A nanobody against a Bacteroidota reactive intermediate/imine deaminase

The nanobody covered one face of a helix and the neighboring loops on a reactive intermediate/imine deaminase from Bacteroidota. The helix offered a mixture of charged and small side chains, while the loops supplied proline, alanine and isoleucine for nonpolar packing. All structures here were computer models, and every binding outcome was a prediction drawn from them, not a measurement.

Target sequence: MSNKIPYSPSLKTNDLLFISGQVGIDPAISKLKNESFESELRQVMDNLLTELKAHGLSFQDLVSTVIYLKDMKQYTELNNVYGSYFNGTYPTRTCIAVTDLPVGASVEISGIAQLK

Starting nanobody: QVQLQESGGGLVQAGGSLRLSCAASGRLSLRILMGWFRQAPGKEREFVTAINWSTGRTNYADSVKGRFTISRDNAKNTAYLQMNSLKPEDTAVYYCAGIEFDASLLRVKPKYWGQGTQVTVSS

Predicted structure:
Amino acid sequence: MSNKIPYSPSLKTNDLLFISGQVGIDPAISKLKNESFESELRQVMDNLLTELKAHGLSFQDLVSTVIYLKDMKQYTELNNVYGSYFNGTYPTRTCIAVTDLPVGASVEISGIAQLK
Amino acid sequence: QVQLQESGGGLVQAGGSLRLSCAASGRLSLRILMGWFRQAPGKEREFVTAINWSTGRTNYADSVKGRFTISRDNAKNTAYLQMNSLKPEDTAVYYCAGIEFDASLLRVKPKYWGQGTQVTVSS
């Protein structure tokens, strides 16, 4: 019997890596990094990068992301911080506002990456 | 089967510096933090700093921010803690730790511990 949440952090097919939605939990302290929206979002990006690196990939290998926000007023700050992780080429993206996210998160991001 | 070998402790005067090393033997998980905890006499062990082994992202306790710097050398399988501007309050046994985690991340405890190294800061 498992106490784990019923999803895979990531799942690989022949050509693609599917990455589950990441929230801004800092694994060092097992708490949401919520001093600010920016600090939370940077932790989300680090958690995404951890999954990418576990498969030998980087942000350049992302082909698609879905971004969930609690408050669309954060959209400009999202674009500034999120965009700083890419060098001119971006994955496809959907960004929507939602009523609620796990653990009181303000942002969650899932992704699909191309394997090499 | 991961073993952590620590070095670099000692006695130093207030305002001085020390550098701790933590070498891991064995294969580290790609989802691991490496870092340090410390325990002063009569106190509980407390978090000092950690680095995400794969991404390089660091985290510091408020009491050491700006004075301590953690780094890693993946080729040598070693983490380093540069401790500057040391204060008598930093006196403790410093334990290197490895913290494996998964995406759930809600409850994480160190899996691997070093033997501990004494750091003593005199005034």
């Amino acid at each position: 019997m498992s106490n784990k949440i019923p999803y895979s952090p990531s799942l690989k097919t022949n050509d693609l890596l599917f990455i589950s939605g990441q929230v801004g939990i800092d694994p060092a302290i097992s708490k949401l990094k919520n001093e600010s929206f920016e600090s939370e979002l940077r932790q989300v990006m680090d958690n995404l990068l951890t999954e990418l690196k576990a498969h030998g990939l980087s942000f350049q290998d992302l082909v698609s992301t879905v971004i969930y926000l609690k408050d669309m007023k954060q959209y400009t700050e999202l674009n500034n911080v999120y965009g700083s992780y890419f060098n001119g080429t971006y994955p496809t993206r959907t960004c929507i506002a939602v009523t609620d996210l796990p653990v009181g998160a303000s942002v969650e991001i899932s992704g699909i990456a191309q394997l090499k | 089967q991961v073993q952590l070998q620590e070095s670099g402790g000692g006695l130093v005067q207030a305002g001085g510096s020390l550098r701790l090393s933590c070498a891991a033997s064995g294969r580290l998980s790609l989802r691991i933090l490496m870092g340090w905890f410390r325990q002063a006499p009569g106190k509980e062990r407390e978090f000092v700093t950690a680095i995400n082994w794969s991404t390089g992202r660091t985290n510091y306790a408020d009491s050491v921010k700006g004075r301590f710097t953690i780094s890693r050398d993946n080729a040598k399988n070693t983490a380093y803690l540069q401790m500057n501007s040391l204060k008598p309050e930093d006196t403790a046994v410093y334990y290197c730790a490895g913290i494996e985690f998964d995406a759930s991340l809600l409850r994480v405890k160190p899996k691997y511990w070093g033997q501990g190294t004494q750091v003593t800061v005199s005034s």

Numbering runs sequentially along each chain, without an antibody scheme, and all mutations were in the nanobody. The starting design, the initial lead, addressed the helix mainly through CDR1 and CDR2, with CDR3 reaching across the loops.

The first candidate changed Arg31 to Tyr in CDR1 and Ala103 to Leu in CDR3. The arginine had formed a salt bridge with target Glu51, and the alanine had rested against target Pro9. It ranked far lower, with no reliable binding pose. Lost charge pairing or crowding near the proline could have been responsible.

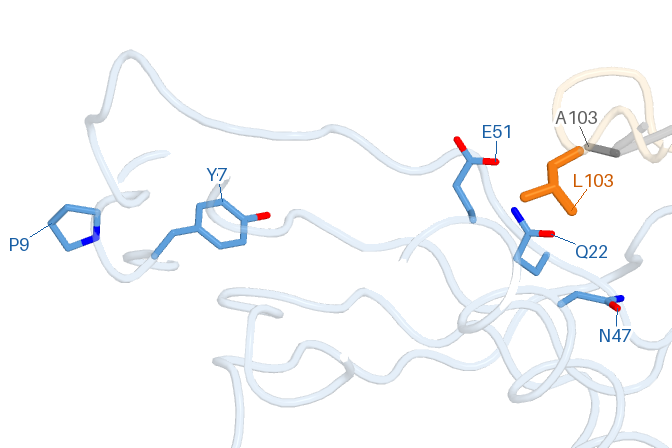
Ala103 to Leu near target Pro9 and Glu51, with the old side chain gray, the new one orange and target residues blue. In every panel, a dashed line is a polar contact in that particular model; the description keeps to bonds found in a majority of the models.

Next came Leu30 to Gly and Asn52 to Ser. Leu30 had touched target Ala54, while Asn52, in CDR2, had hydrogen-bonded to target Asp46 and Thr50. The calculation strongly disfavored the pair and found no convincing complex. Serine may have been too short to bridge both partners, and glycine left no side chain for packing.

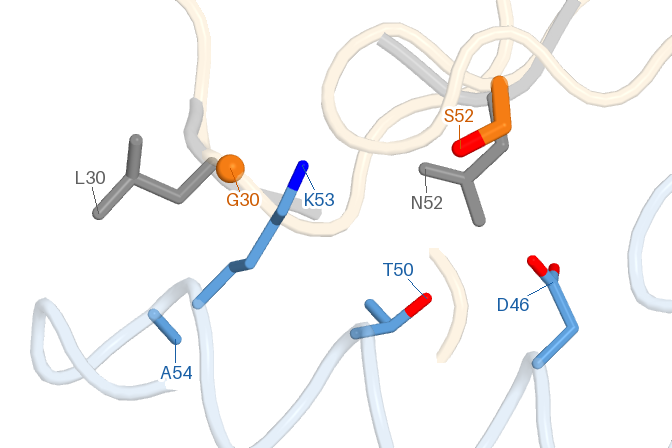
Leu30 to Gly and Asn52 to Ser beside target Asp46, Thr50 and Ala54.

Leu33 to Trp, Phe101 to Tyr and Val108 to Ile were tried together. Leu33 had packed against target Pro27 and Ala28, Phe101 against target Pro27 and Thr50, and the Val108 backbone had hydrogen-bonded to target Ser30. This was predicted to be severely damaging, leaving the pose uncertain. All three side chains grew, perhaps beyond the space around that target loop.

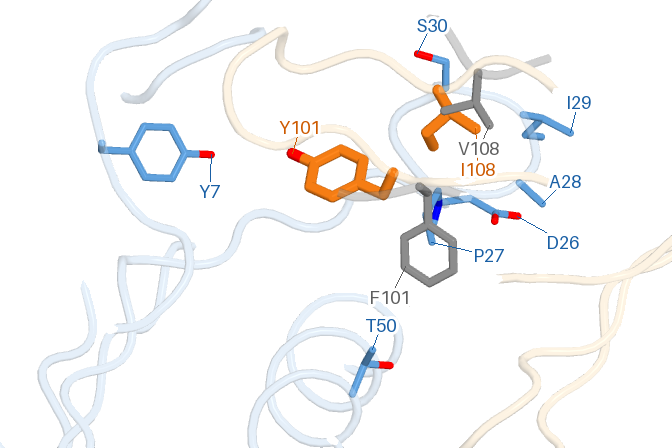
Val108 to Ile and Phe101 to Tyr around target Pro27, Ser30 and Thr50.

Another candidate combined Ser54 to Glu, Asn59 to Arg and Arg107 to Pro. The original residues had, respectively, leaned on target Lys53, hydrogen-bonded to target Asp26 and grazed target Ser30. It fell far below the current lead and could not be placed confidently. The new charges looked complementary, but longer side chains may not have fitted, and proline may have distorted CDR3.

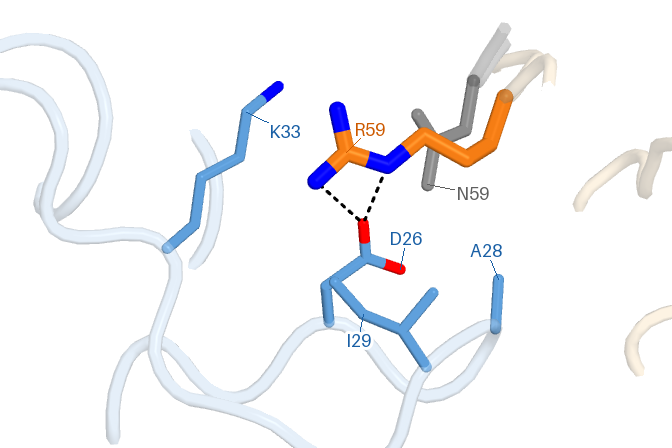
Asn59 to Arg near target Asp26 and Lys33.

Arg31 to Lys, Ser54 to Lys and Thr55 to Leu altered the partners of target Glu51, Lys53 and Asp46, respectively; Thr55 had also packed on target Leu49 and Thr50. The candidate ranked much lower, without a trustworthy pose. Leucine could not reproduce the threonine's side-chain hydrogen bonding, and the new Lys54 might have repelled target Lys53.

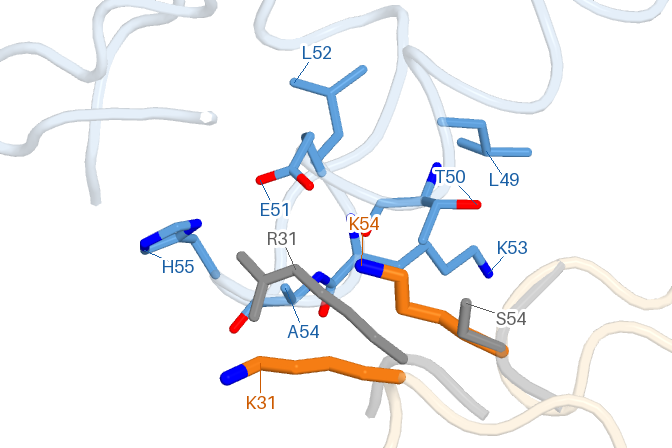
Arg31 to Lys and Ser54 to Lys, overlaid on the earlier pose near target Glu51 and Lys53.

Leu30 to Ile and Asn52 to Gln revisited the contacts with target Ala54, Asp46 and Thr50, alongside Leu106 to His, a CDR3 position that had brushed target Ile25 and Val103. The set was heavily disfavored, and no dependable pose emerged. Asn52 had now been shortened and lengthened without success, suggesting that its reach mattered, though neither change stood alone.

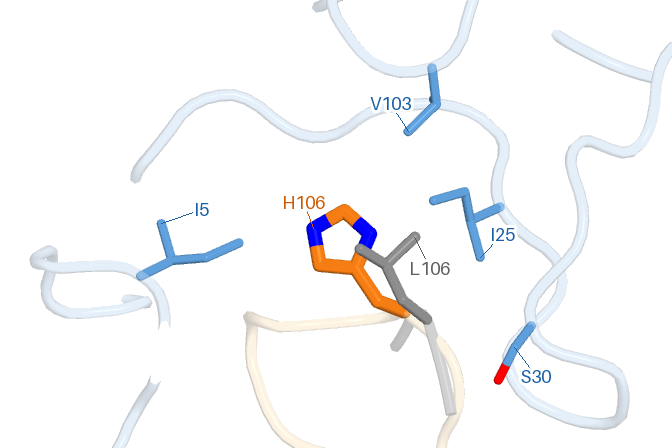
Leu106 to His near target Ile5, Ile25 and Val103.

Leu30 to Glu was then paired with Glu100 to Asp. The leucine had contacted target Ala54, whereas the glutamate had no steady partner. These mutations were predicted to be tolerated, ranking about level, and the lead was retained. Glu30 still packed on the alanine and Asp100 stayed clear of the target, so position 30 apparently did not require a hydrophobic residue.

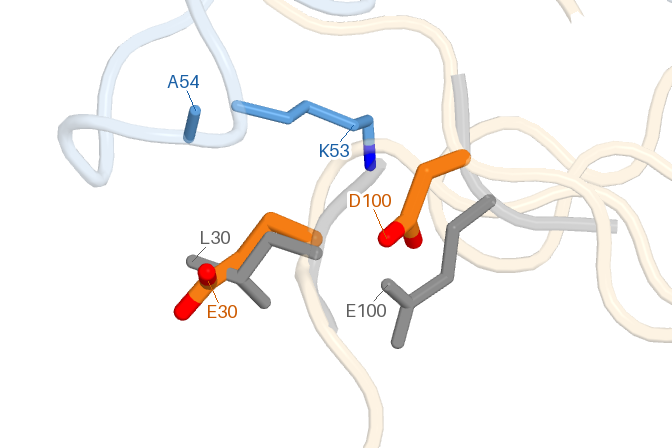
Leu30 to Glu and Glu100 to Asp, with target Lys53 and Ala54.

Ser54 to Val and Leu106 to Phe replaced the residue against target Lys53 and the one skimming target Ile25 and Val103. This candidate ranked lower, and its pose was unresolved. A branched valine might have fitted poorly against the helix, but the two effects could not be separated.

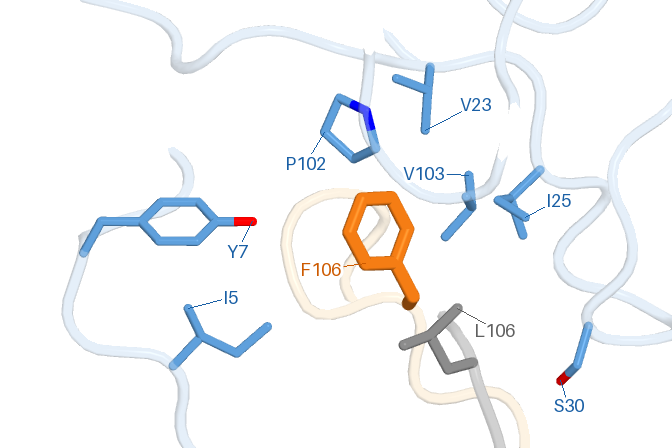
Leu106 to Phe among target Ile5, Ile25 and Val103.

Leu106 to Phe was also tried with Leu33 to Val, at the position resting on target Pro27 and Ala28. The calculation strongly favored this pair, which became the current lead. Val33 kept both contacts, Phe106 packed against target Ile5 and Val103, and nanobody Ile99 gained contact with target Ala28. The smaller valine may have let the target loop settle while the ring filled a nonpolar patch. Phenylalanine could evidently be accommodated, shifting suspicion for the preceding result toward Val54.

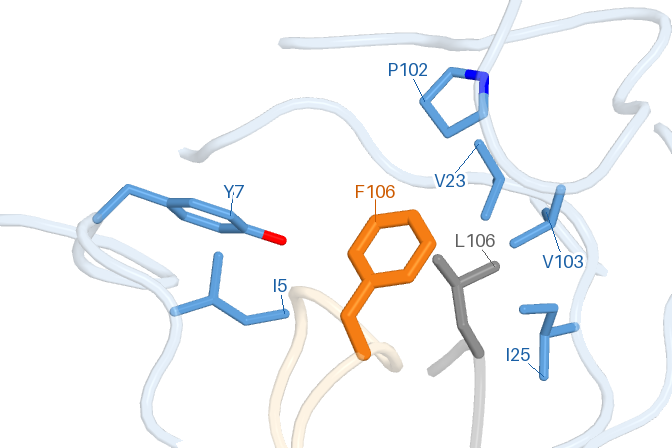
Leu106 to Phe near target Ile5 and Val103, with the old nanobody overlaid on the new pose.

On this background came Arg31 to His and Ser54 to Tyr. Arg31 had paired with target Glu51 and packed on target Thr50 and Ala54, while Ser54 still met target Lys53. The prediction was a steep loss, with no credible pose. Short, mostly neutral histidine was probably a poor salt-bridge partner, and tyrosine may have crowded the helix.

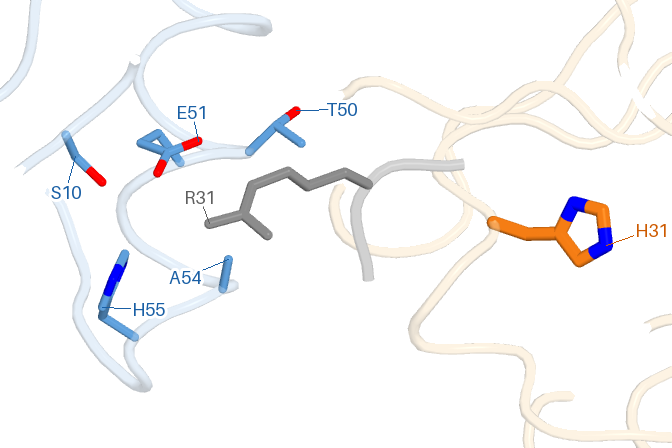
Arg31 to His, overlaid on the earlier pose near target Thr50, Glu51 and Ala54.

Ala103 to Gly and Pro110 to Tyr both lay in CDR3, where the alanine had packed on target Pro9 and Glu51 and the proline had no consistent contact. The candidate ranked higher and took over as the current lead. Gly103 touched the target only lightly, and Tyr110 had no steady partner. Nanobody Leu105 exchanged target Ile25 for Ile5 and gained a backbone hydrogen bond to target Tyr7, while nanobody Phe106 left target Val103. Either mutation might have freed the loop to reseat itself.

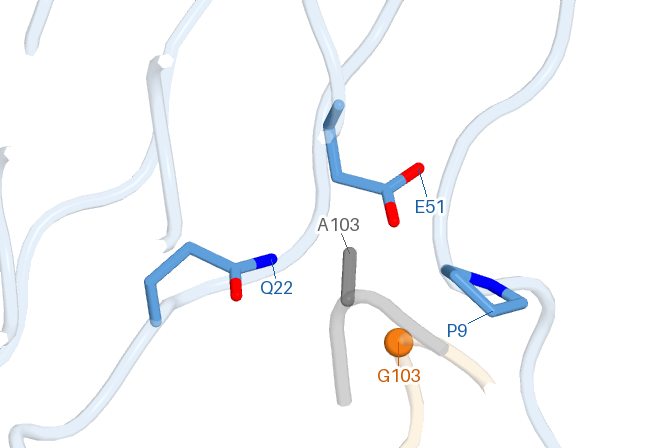
Ala103 to Gly beside target Pro9, Gln22 and Glu51.

Leu30 to Val, Ile99 to Met and Ser104 to Asp changed residues that had packed on target Ala54, Ala28 and Tyr7, respectively. The combination was disfavored. Val30 and Met99 preserved their contacts, and the valine added target Lys53, but Asp104 only grazed target Ile5, Tyr7 and Pro9. A charge may have suited this largely nonpolar stretch poorly.

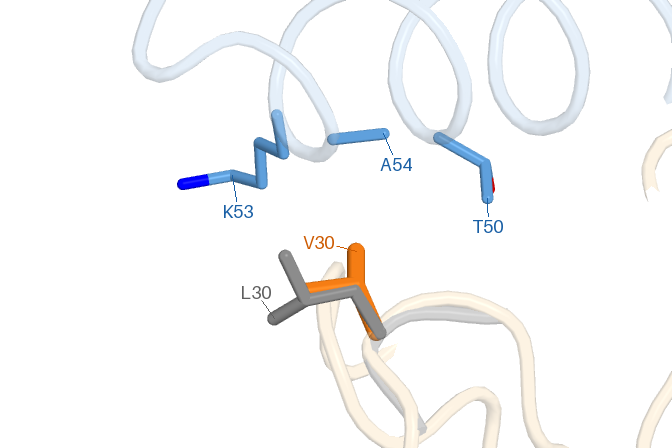
Leu30 to Val near target Thr50, Lys53 and Ala54.

Leu30 to Tyr, Val33 to Ile and Ser104 to Gly followed, at sites touching target Ala54, the Pro27 and Ala28 pair, and Tyr7. This candidate ranked below the current lead. Tyr30 added target Lys53 and Ile33 held its contacts, but Gly104 made only glancing ones. Nanobody Asn59 lost a hydrogen bond to target Gln43, and nanobody Leu105 slipped off target Ile5, suggesting a small shift across the interface.

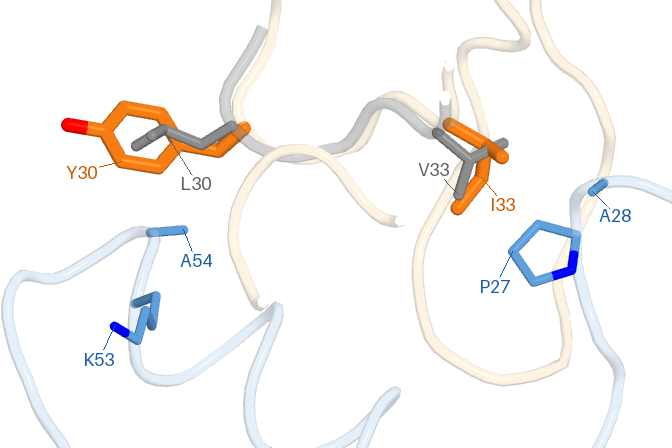
Leu30 to Tyr and Val33 to Ile with target Pro27, Ala28, Lys53 and Ala54.

Ser104 to Gln, Leu105 to Glu and Phe106 to Tyr rewrote a stretch of CDR3. The serine had touched target Tyr7, the leucine target Ile5 and Tyr7, and the phenylalanine target Ile25, Pro27 and Asn47. The mutations were predicted to be damaging. Gln104 hydrogen-bonded to the backbone of target Ile5 and Tyr7, and nanobody Tyr110 to that of target Ala28. However, Glu105 disengaged, Tyr106 kept only target Ile25, and nanobody Asn59 and Ile99 each lost a contact. The new hydrogen bonds apparently did not repay the lost packing.

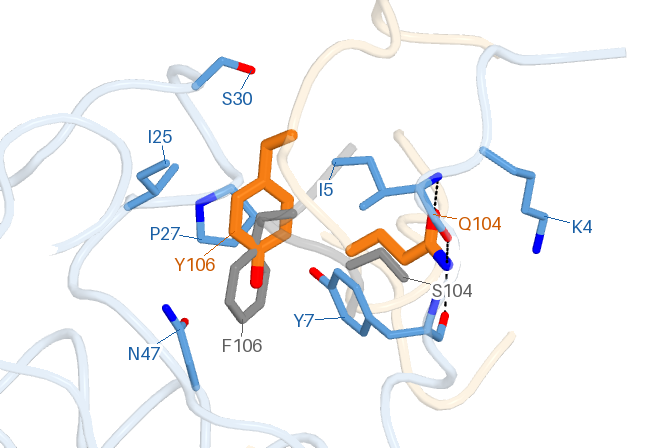
Phe106 to Tyr and Ser104 to Gln near target Ile5, Tyr7, Ile25 and Pro27.

Arg31 to Lys returned with Arg57 to Phe and Arg107 to Lys. Arg31 had paired with target Glu51, Arg57 had packed on target Arg42 and Asp46 and hydrogen-bonded to target Gln43, and Arg107 had bonded to the backbone of target Asn3. The set was predicted to be advantageous and became the current lead. Lys31 preserved the salt bridge and touched target Thr50, Phe57 lay across all three of the old partners, and Lys107 made only faint contact. Nanobody Asn59 gained a hydrogen bond to target Lys33. The ring may have supplied packing without a positive charge beside target Arg42, though its contribution was not isolated.

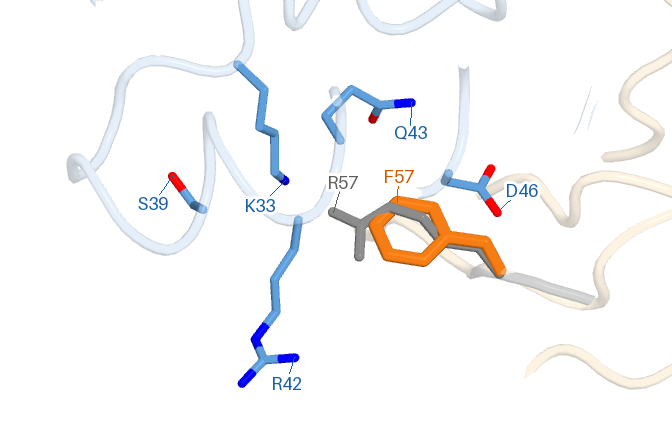
Arg57 to Phe against target Arg42, Gln43 and Asp46.

Lys31 to Val and Ile99 to Leu changed the partner of target Thr50 and Glu51 and a residue resting on target Ala28. The ranking dropped sharply, and no pose was well defined. Valine could not form the salt bridge, a plausible cause given that tyrosine and histidine here had also accompanied large losses.

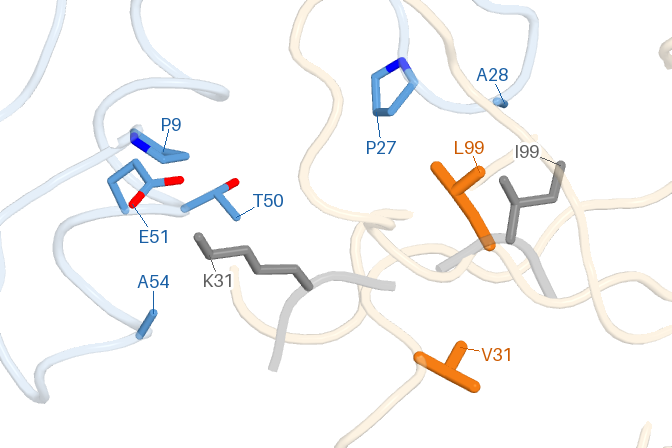
Lys31 to Val and Ile99 to Leu, overlaid on the earlier pose near target Ala28, Thr50 and Glu51.

Phe57 to Ser and Leu105 to Ala trimmed the ring lying on target Arg42, Gln43 and Asp46 and the leucine packed against target Ile5 and Ile25. The calculation disfavored this candidate. Ser57 scarcely reached target Asp46, Ala105 only brushed target Ile25, and nanobody Asn59 lost its bond to target Gln43. Both replacements were probably too small to cover their patches.

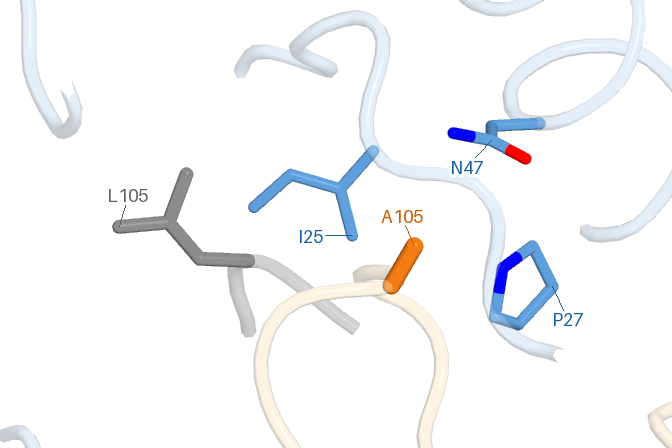
Leu105 to Ala near target Ile25, Pro27 and Asn47, with the old nanobody overlaid on the new pose.

The best design overall was therefore the lead carrying Arg31 to Lys, Leu33 to Val, Arg57 to Phe, Ala103 to Gly, Leu106 to Phe, Arg107 to Lys and Pro110 to Tyr. It ranked far higher than the start, with a confidently modeled interface.

Final nanobody: QVQLQESGGGLVQAGGSLRLSCAASGRLSLKIVMGWFRQAPGKEREFVTAINWSTGFTNYADSVKGRFTISRDNAKNTAYLQMNSLKPEDTAVYYCAGIEFDGSLFKVKYKYWGQGTQVTVSS

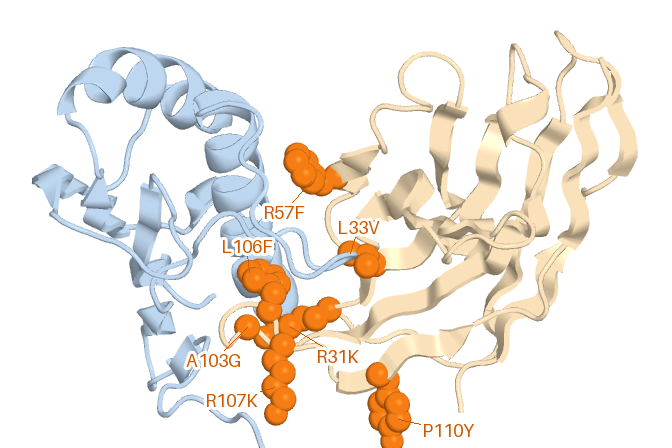
The final complex, with the target pale blue, the nanobody pale orange and side chains that differ from the start as orange spheres.

Because mutations always came in groups, the preferences at individual positions remained inferences. Along the helix, the predictions favored a long, positive side chain at nanobody position 31 for target Glu51, Asn52 and Thr55 to hydrogen-bond with target Asp46, a small Ser54 beside target Lys53, and an aromatic ring at 57. Over the target loops they favored Asn59 for hydrogen bonding, compact Val33 with Ile99 and Phe101 around target Pro27 and Ala28, and hydrophobic Leu105 and Phe106 near target Ile5 and Ile25, preceded by Gly103 and Ser104. Nanobody position 30 was more permissive. The predictions argued against removing the charge at 31, enlarging 33 or 54, replacing Asn52 or Ser104, and making 105 small or charged.